# Substitutions in a minibinder against a Leptotrichia HTH deoR-type protein

A glutamine near the target's N terminus stood out in the binding site, forming hydrogen bonds with the binder's backbone where its first helix ended. The target was an HTH deoR-type domain-containing protein from Leptotrichia, possibly a single domain of it, and the binder was a helical miniprotein of 92 residues. All structures and changes in binding were computed from modelled interfaces, and none was measured.

Target sequence: METLEELQKNDLKVTDILTDKMTDKELQRLKILEEYFEKNNYIDNSEVQKILNVSDSTTRRFLNKLLKNEILEAVGEKKGRKYRMK

Starting design: HMSLSELIKMVIGLAKAIKSAKSFSELAKAIKELIKVLESIKRILEEIEKRSKDKKIREKLETIIVRLRLVIRRLKRLLKRVEKAEAKAKSQ

The glutamine, target Q8, met the backbone of binder I18, K19 and A21. Binder helix 2 lay against the target's N-terminal segment, while helix 3 supplied most of the other contacts. Each mutant was made from, and compared with, the best design so far. Substitutions always refer to the binder.

## Contacts around the target's N-terminal segment

The first mutant was S23M/R81H. Loop residue S23 had grazed target L4, and R81 in helix 3 had formed a salt bridge with target D11. The pair was expected to reduce affinity sharply, and no reliable binding mode emerged. Histidine is shorter than arginine and mostly uncharged, so loss of the bridge may have contributed.

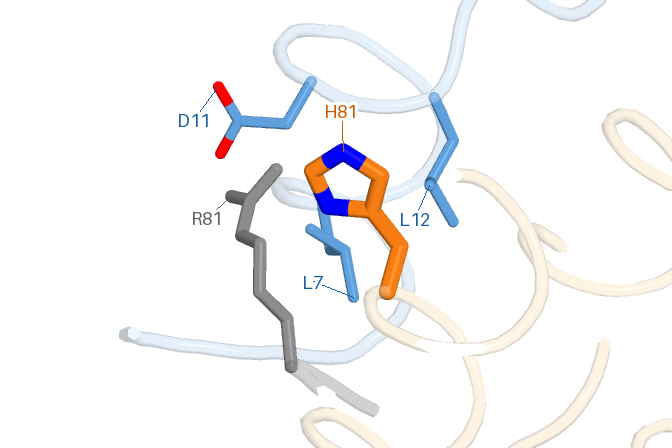
R81H laid onto the earlier design's pose near target L7, D11 and L12, with the old side chain gray, the new one orange and target residues blue. Only one of the repeated predictions is pictured each time, with dashes for its possible hydrogen bonds; the description keeps to bonds found in a majority of the models.

In A15E/L27R, binder A15 had lightly touched target V14 and L18, and binder L27 had rested on target L12. A large reduction in affinity was expected. The arginine reached target L4, Q8 and the L7 backbone and paired with D11, while the glutamate only brushed target T15. Binder R67 lost its bridge to target D20. Placing charges beside hydrophobic surface probably cost more than the new bonds returned.

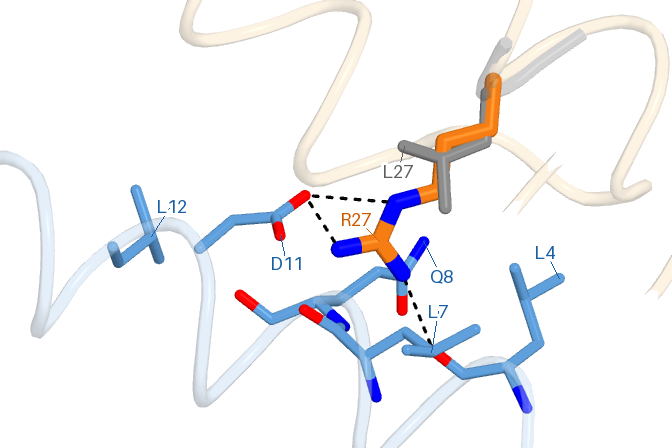
L27R with target L4, L7, Q8, D11 and L12.

E62D/L78F altered two helix 3 residues, which had lain against target K31 and L12, respectively. Affinity was expected to stay about the same, and the starting design was retained. The aspartate formed a salt bridge with target K31, and the phenylalanine settled on target L7 and D11. These gains may have been offset as binder R67 lost its bridge to target D20 and binder L75 left target I17.

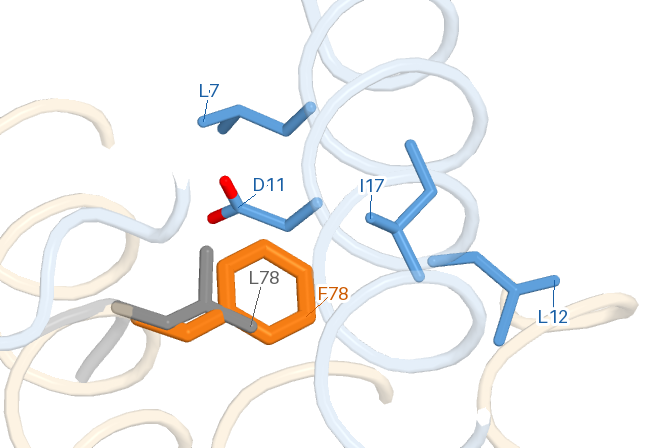
L78F with target L7, D11, L12 and I17.

K22V/R69F/R81Y replaced a loop lysine that skimmed target L4 and the arginines paired with target E34 and D11. This mutant was expected to reduce affinity greatly, and it could not be placed with confidence. Neither aromatic residue could supply a positive charge, which plausibly mattered opposite these acidic side chains.

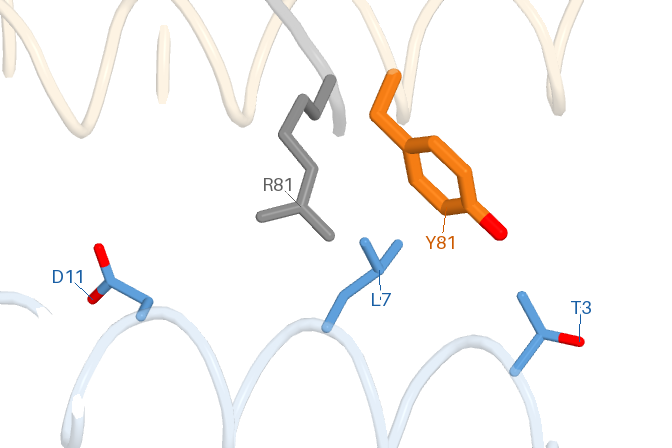
R81Y with target T3, L7 and D11.

Before I18N/F24L/R73L, binder I18 had touched target V14 and bonded to Q8 through its backbone. Binder F24 had covered target T3, L4 and L7, and binder R73 had met target M85 and the K86 backbone. The expected effect was a steep fall in affinity. No dependable complex was obtained, perhaps because hydrophobic coverage shrank at positions 18 and 24 while a hydrogen-bond donor vanished at 73.

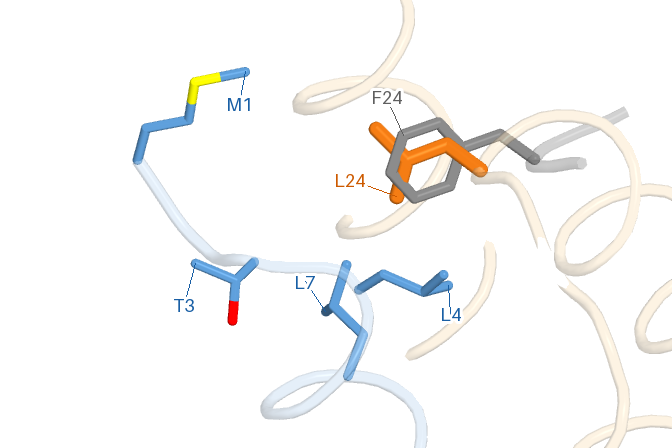
F24L with target M1, T3, L4 and L7.

## Helix 3 and the center of the site

R74I/L78E removed an arginine that had lain on target I17 and bonded to the I17 and T19 backbone, together with the leucine on target L12. The combination was expected to reduce affinity severely. The isoleucine made only a glancing contact with target I17, as did the glutamate with target N10. Isoleucine's side chain cannot donate hydrogen bonds, and an acid was probably a poor fit near target L12 and D11.

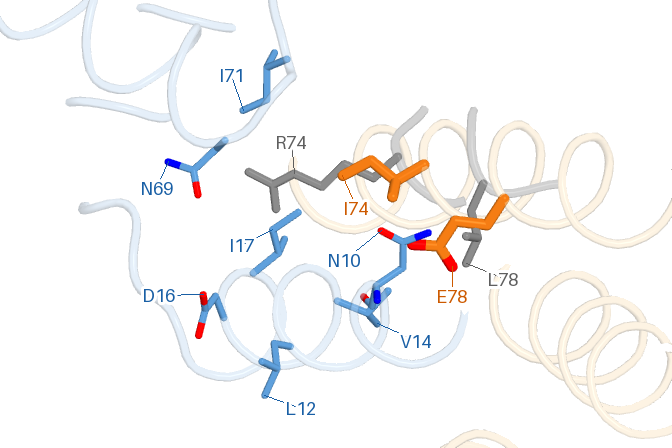
R74I and L78E with target N10, L12, V14, D16, I17, N69 and I71.

In L70F/L78V, the original leucines had contacted target L30 and I71 from position 70 and target L12 from position 78. Affinity was expected to decline, though less steeply. The phenylalanine kept the old partners and added target E34 and M85, but the valine had no stable contact. Binder V66 and V71 also lost target L27 and L18, respectively. The ring may have displaced its neighbors, or valine may have been too short.

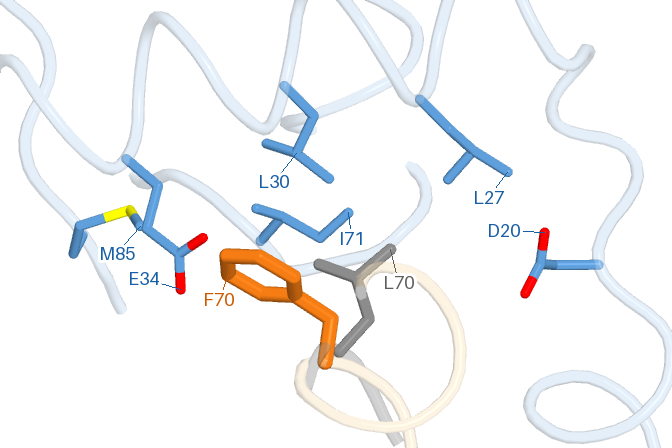
L70F with target D20, L27, L30, E34, I71 and M85.

A15F/R67Y/L70G changed the alanine near target V14 and L18, the leucine on target L30 and I71, and R67, which had engaged target D20, L27 and the M22 backbone. It was expected to reduce affinity markedly, and its placement was uncertain. Glycine removes side-chain packing and destabilizes helices, although crowding by either new ring could also have contributed.

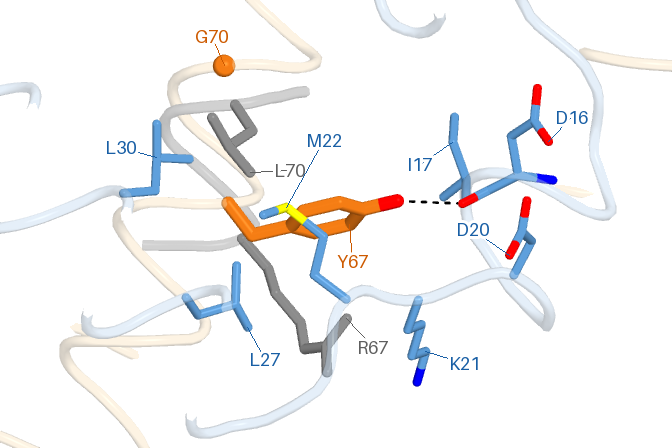
R67Y and L70G with target D16, I17, D20, K21, M22, L27 and L30.

S23Y/L75Y put tyrosines in place of the serine beside target L4 and the leucine against target I17. Expected affinity dropped far below that of the starting design. No credible arrangement was found, possibly because one or both positions lacked room for a ring.

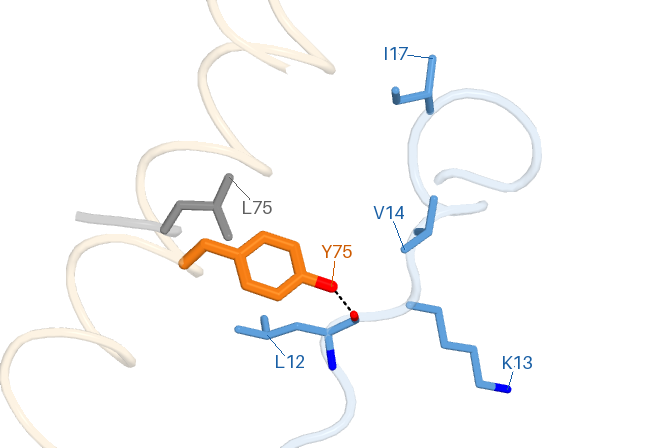
L75Y with target L12, K13, V14 and I17.

S23Y/F24L/R77W affected the contacts of binder S23 and F24 with the target's N terminus, and those of R77, which had lain along target K86 and bonded to the E70 and K86 backbone. A large loss of affinity was again expected, with no well-defined complex. Tryptophan could hardly reproduce arginine's flexible reach, but both accompanying substitutions had already appeared in unfavorable mutants, leaving the cause open.

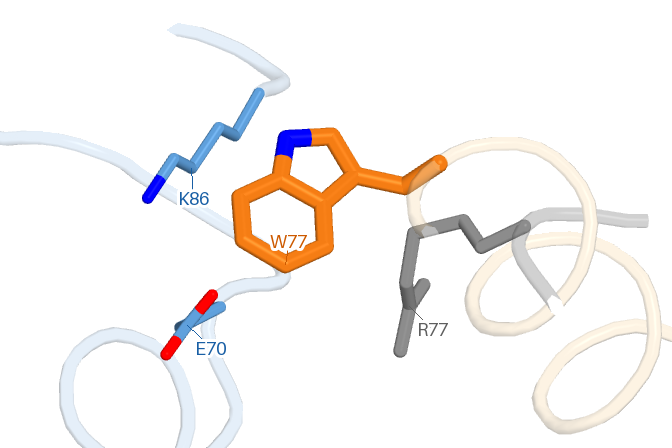
R77W with target E70 and K86.

## The target helix bearing D24, Q28 and K31

In T63N/R67K, binder T63 had rested on target D24 and L27, and R67 had contacted target D20, L27 and the M22 backbone. The pair was expected to enhance affinity and became the best design so far. The asparagine hydrogen-bonded to target D24 and Q28 while still touching L27. The lysine gave up the D20 bridge and lay on target I17, L18 and L27. An amide seemed suited to the polar pair, and lysine's aliphatic stem to the hydrophobic patch, though neither substitution was tested alone.

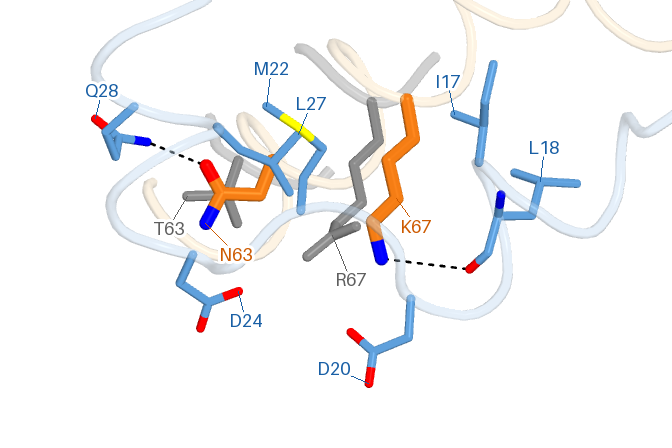
R67K and T63N with target I17, L18, D20, M22, D24, L27 and Q28.

K60Q/E62Y/R74P was made on this new background. There, binder K60 had paired with target D24, E62 had met target Q28 and K31, and R74 had touched target I17 and the N69 backbone. The mutant was expected to reduce affinity drastically and yielded no trustworthy binding mode. Proline likely disrupted helix 3, and glutamine could not maintain the salt bridge.

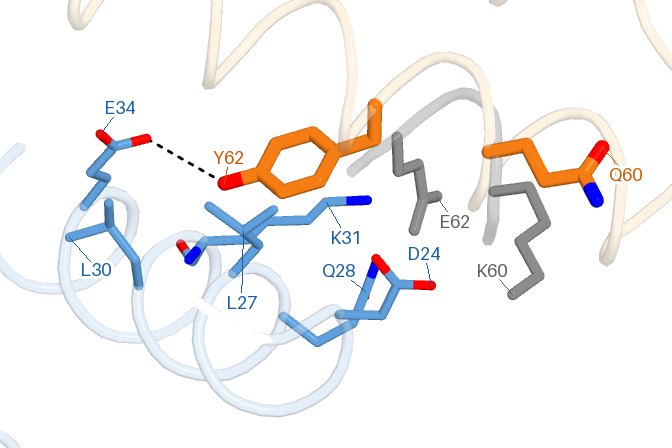
E62Y and K60Q with target D24, L27, Q28, L30, K31 and E34.

## Helix 1 and other positions around the site

I18L/S23N exchanged the isoleucine whose backbone bonded to target Q8 and the serine at the edge of target L4. No appreciable change in affinity was expected, and the pair was not kept. Both contacts persisted, consistent with a backbone bond that did not require isoleucine and a loop position that accepted a small polar residue.

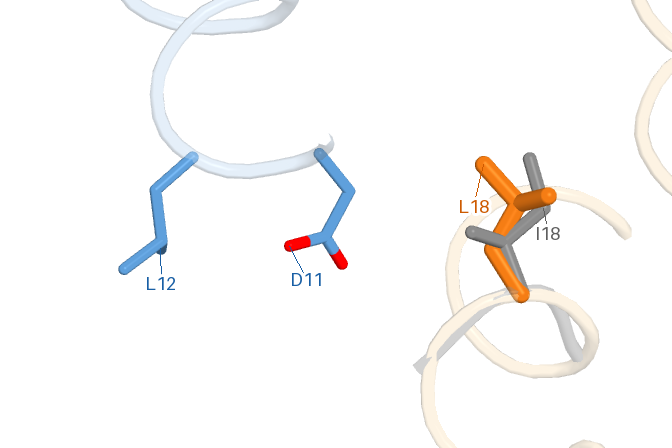
I18L with target D11 and L12.

For A15S/K19R, binder A15 had lacked a persistent target contact, and K19 had bonded to target Q8 through its backbone. Expected affinity was essentially unchanged, so T63N/R67K remained the best design so far. The arginine preserved the bond and the serine grazed target D11. Such conservative substitutions apparently altered little.

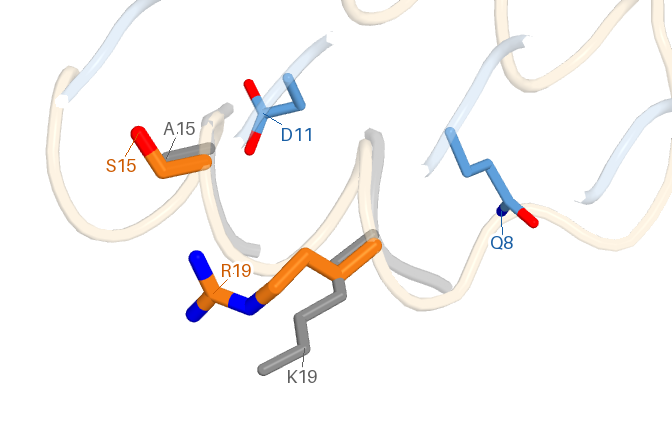
K19R and A15S with target Q8 and D11.

A15S/L38F/E62S changed two residues without stable target contacts, A15 and the helix 2 residue L38, along with the glutamate that had bonded to target Q28 and lain against K31. It was expected to enhance affinity, and all three substitutions were carried forward. The phenylalanine reached target L18, serine 62 hydrogen-bonded to target K31, and serine 15 made no lasting contact. Added hydrophobic coverage and a compact polar partner for K31 were plausible explanations, but their shares could not be separated.

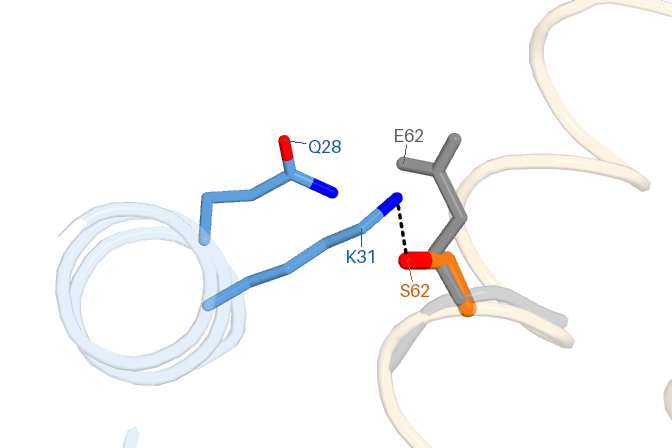
E62S with target Q28 and K31.

## Helix 3 and the target's C-terminal end

In L68P/R77H/L78F, binder L68 had brushed target L18, R77 had lain along target K86 and bonded to its backbone, and L78 had contacted target N10. These substitutions were expected to reduce affinity substantially. The proline had no stable contact, the histidine scarcely reached target K86, and the phenylalanine lay on target L7 and D11. Binder N63 lost its bonds to target D24 and Q28. Since L78F had appeared in a neutral mutant, helix distortion by proline or the loss of R77 seemed likelier causes.

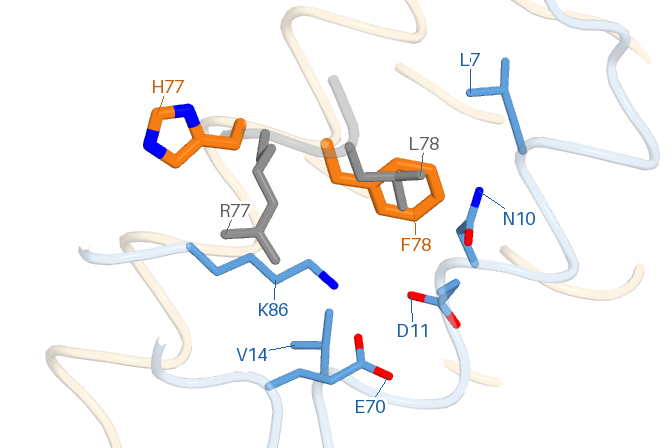
L78F and R77H with target L7, N10, D11, V14, E70 and K86.

E59R/R69E/R73E reversed the charges of a glutamate that skimmed target Q28, the arginine paired with target E34 and the arginine on target M85. Expected affinity fell heavily, and the binder found no convincing position. A glutamate at 69 would face target E34, probably turning attraction into repulsion.

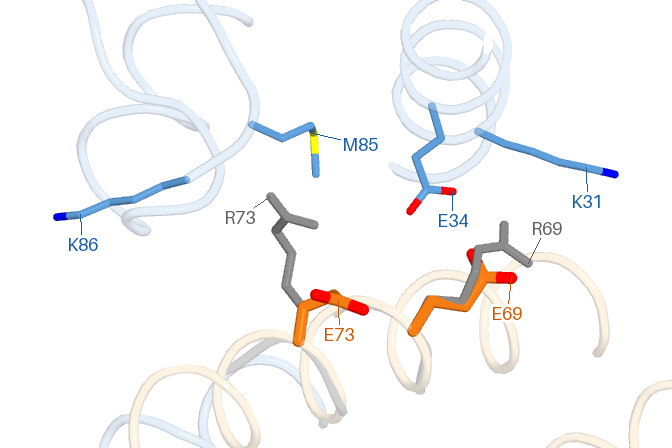
R73E and R69E laid onto the earlier design's pose near target K31, E34, M85 and K86.

## The complex

The best design overall carried A15S/L38F/E62S/T63N/R67K. Its interface was predicted with confidence, and its expected affinity was far above that of the starting design.

Final design: HMSLSELIKMVIGLSKAIKSAKSFSELAKAIKELIKVFESIKRILEEIEKRSKDKKIREKLSNIIVKLRLVIRRLKRLLKRVEKAEAKAKSQ

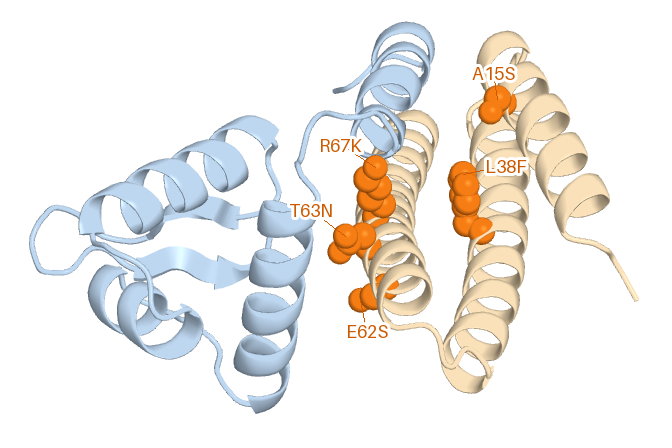
The whole final complex, with the target pale blue, the binder pale orange and side chains that differ from the start as orange spheres.

## What the target wants from a binder

The predictions favored a hydrophobic center. Binder F24 and L27 covered the target's N-terminal segment, F38 reached target L18, and V66, the stem of K67, L70, V71 and L75 spread over target V14, I17, L18, L27, L30 and I71. Position 78 appeared to suit leucine or phenylalanine. Target Q8 was served by the binder's backbone, with conservative substitutions tolerated at 18 and 19.

Around this center, the predictions favored compact polar residues at binder 62 and 63, facing target K31, D24 and Q28. They also favored long basic side chains: binder K60, R69, R74 and R81 paired with target D24, E34, D16 and E2, respectively, while R73 and R77 held target M85 and K86.

The predictions argued against proline or glycine within helix 3, replacing its arginines with acidic or nonpolar residues, new charges beside hydrophobic patches, shrinking F24, and bulky residues at binder 15 or 23. Because every mutant combined substitutions, these preferences for individual positions remained inferences.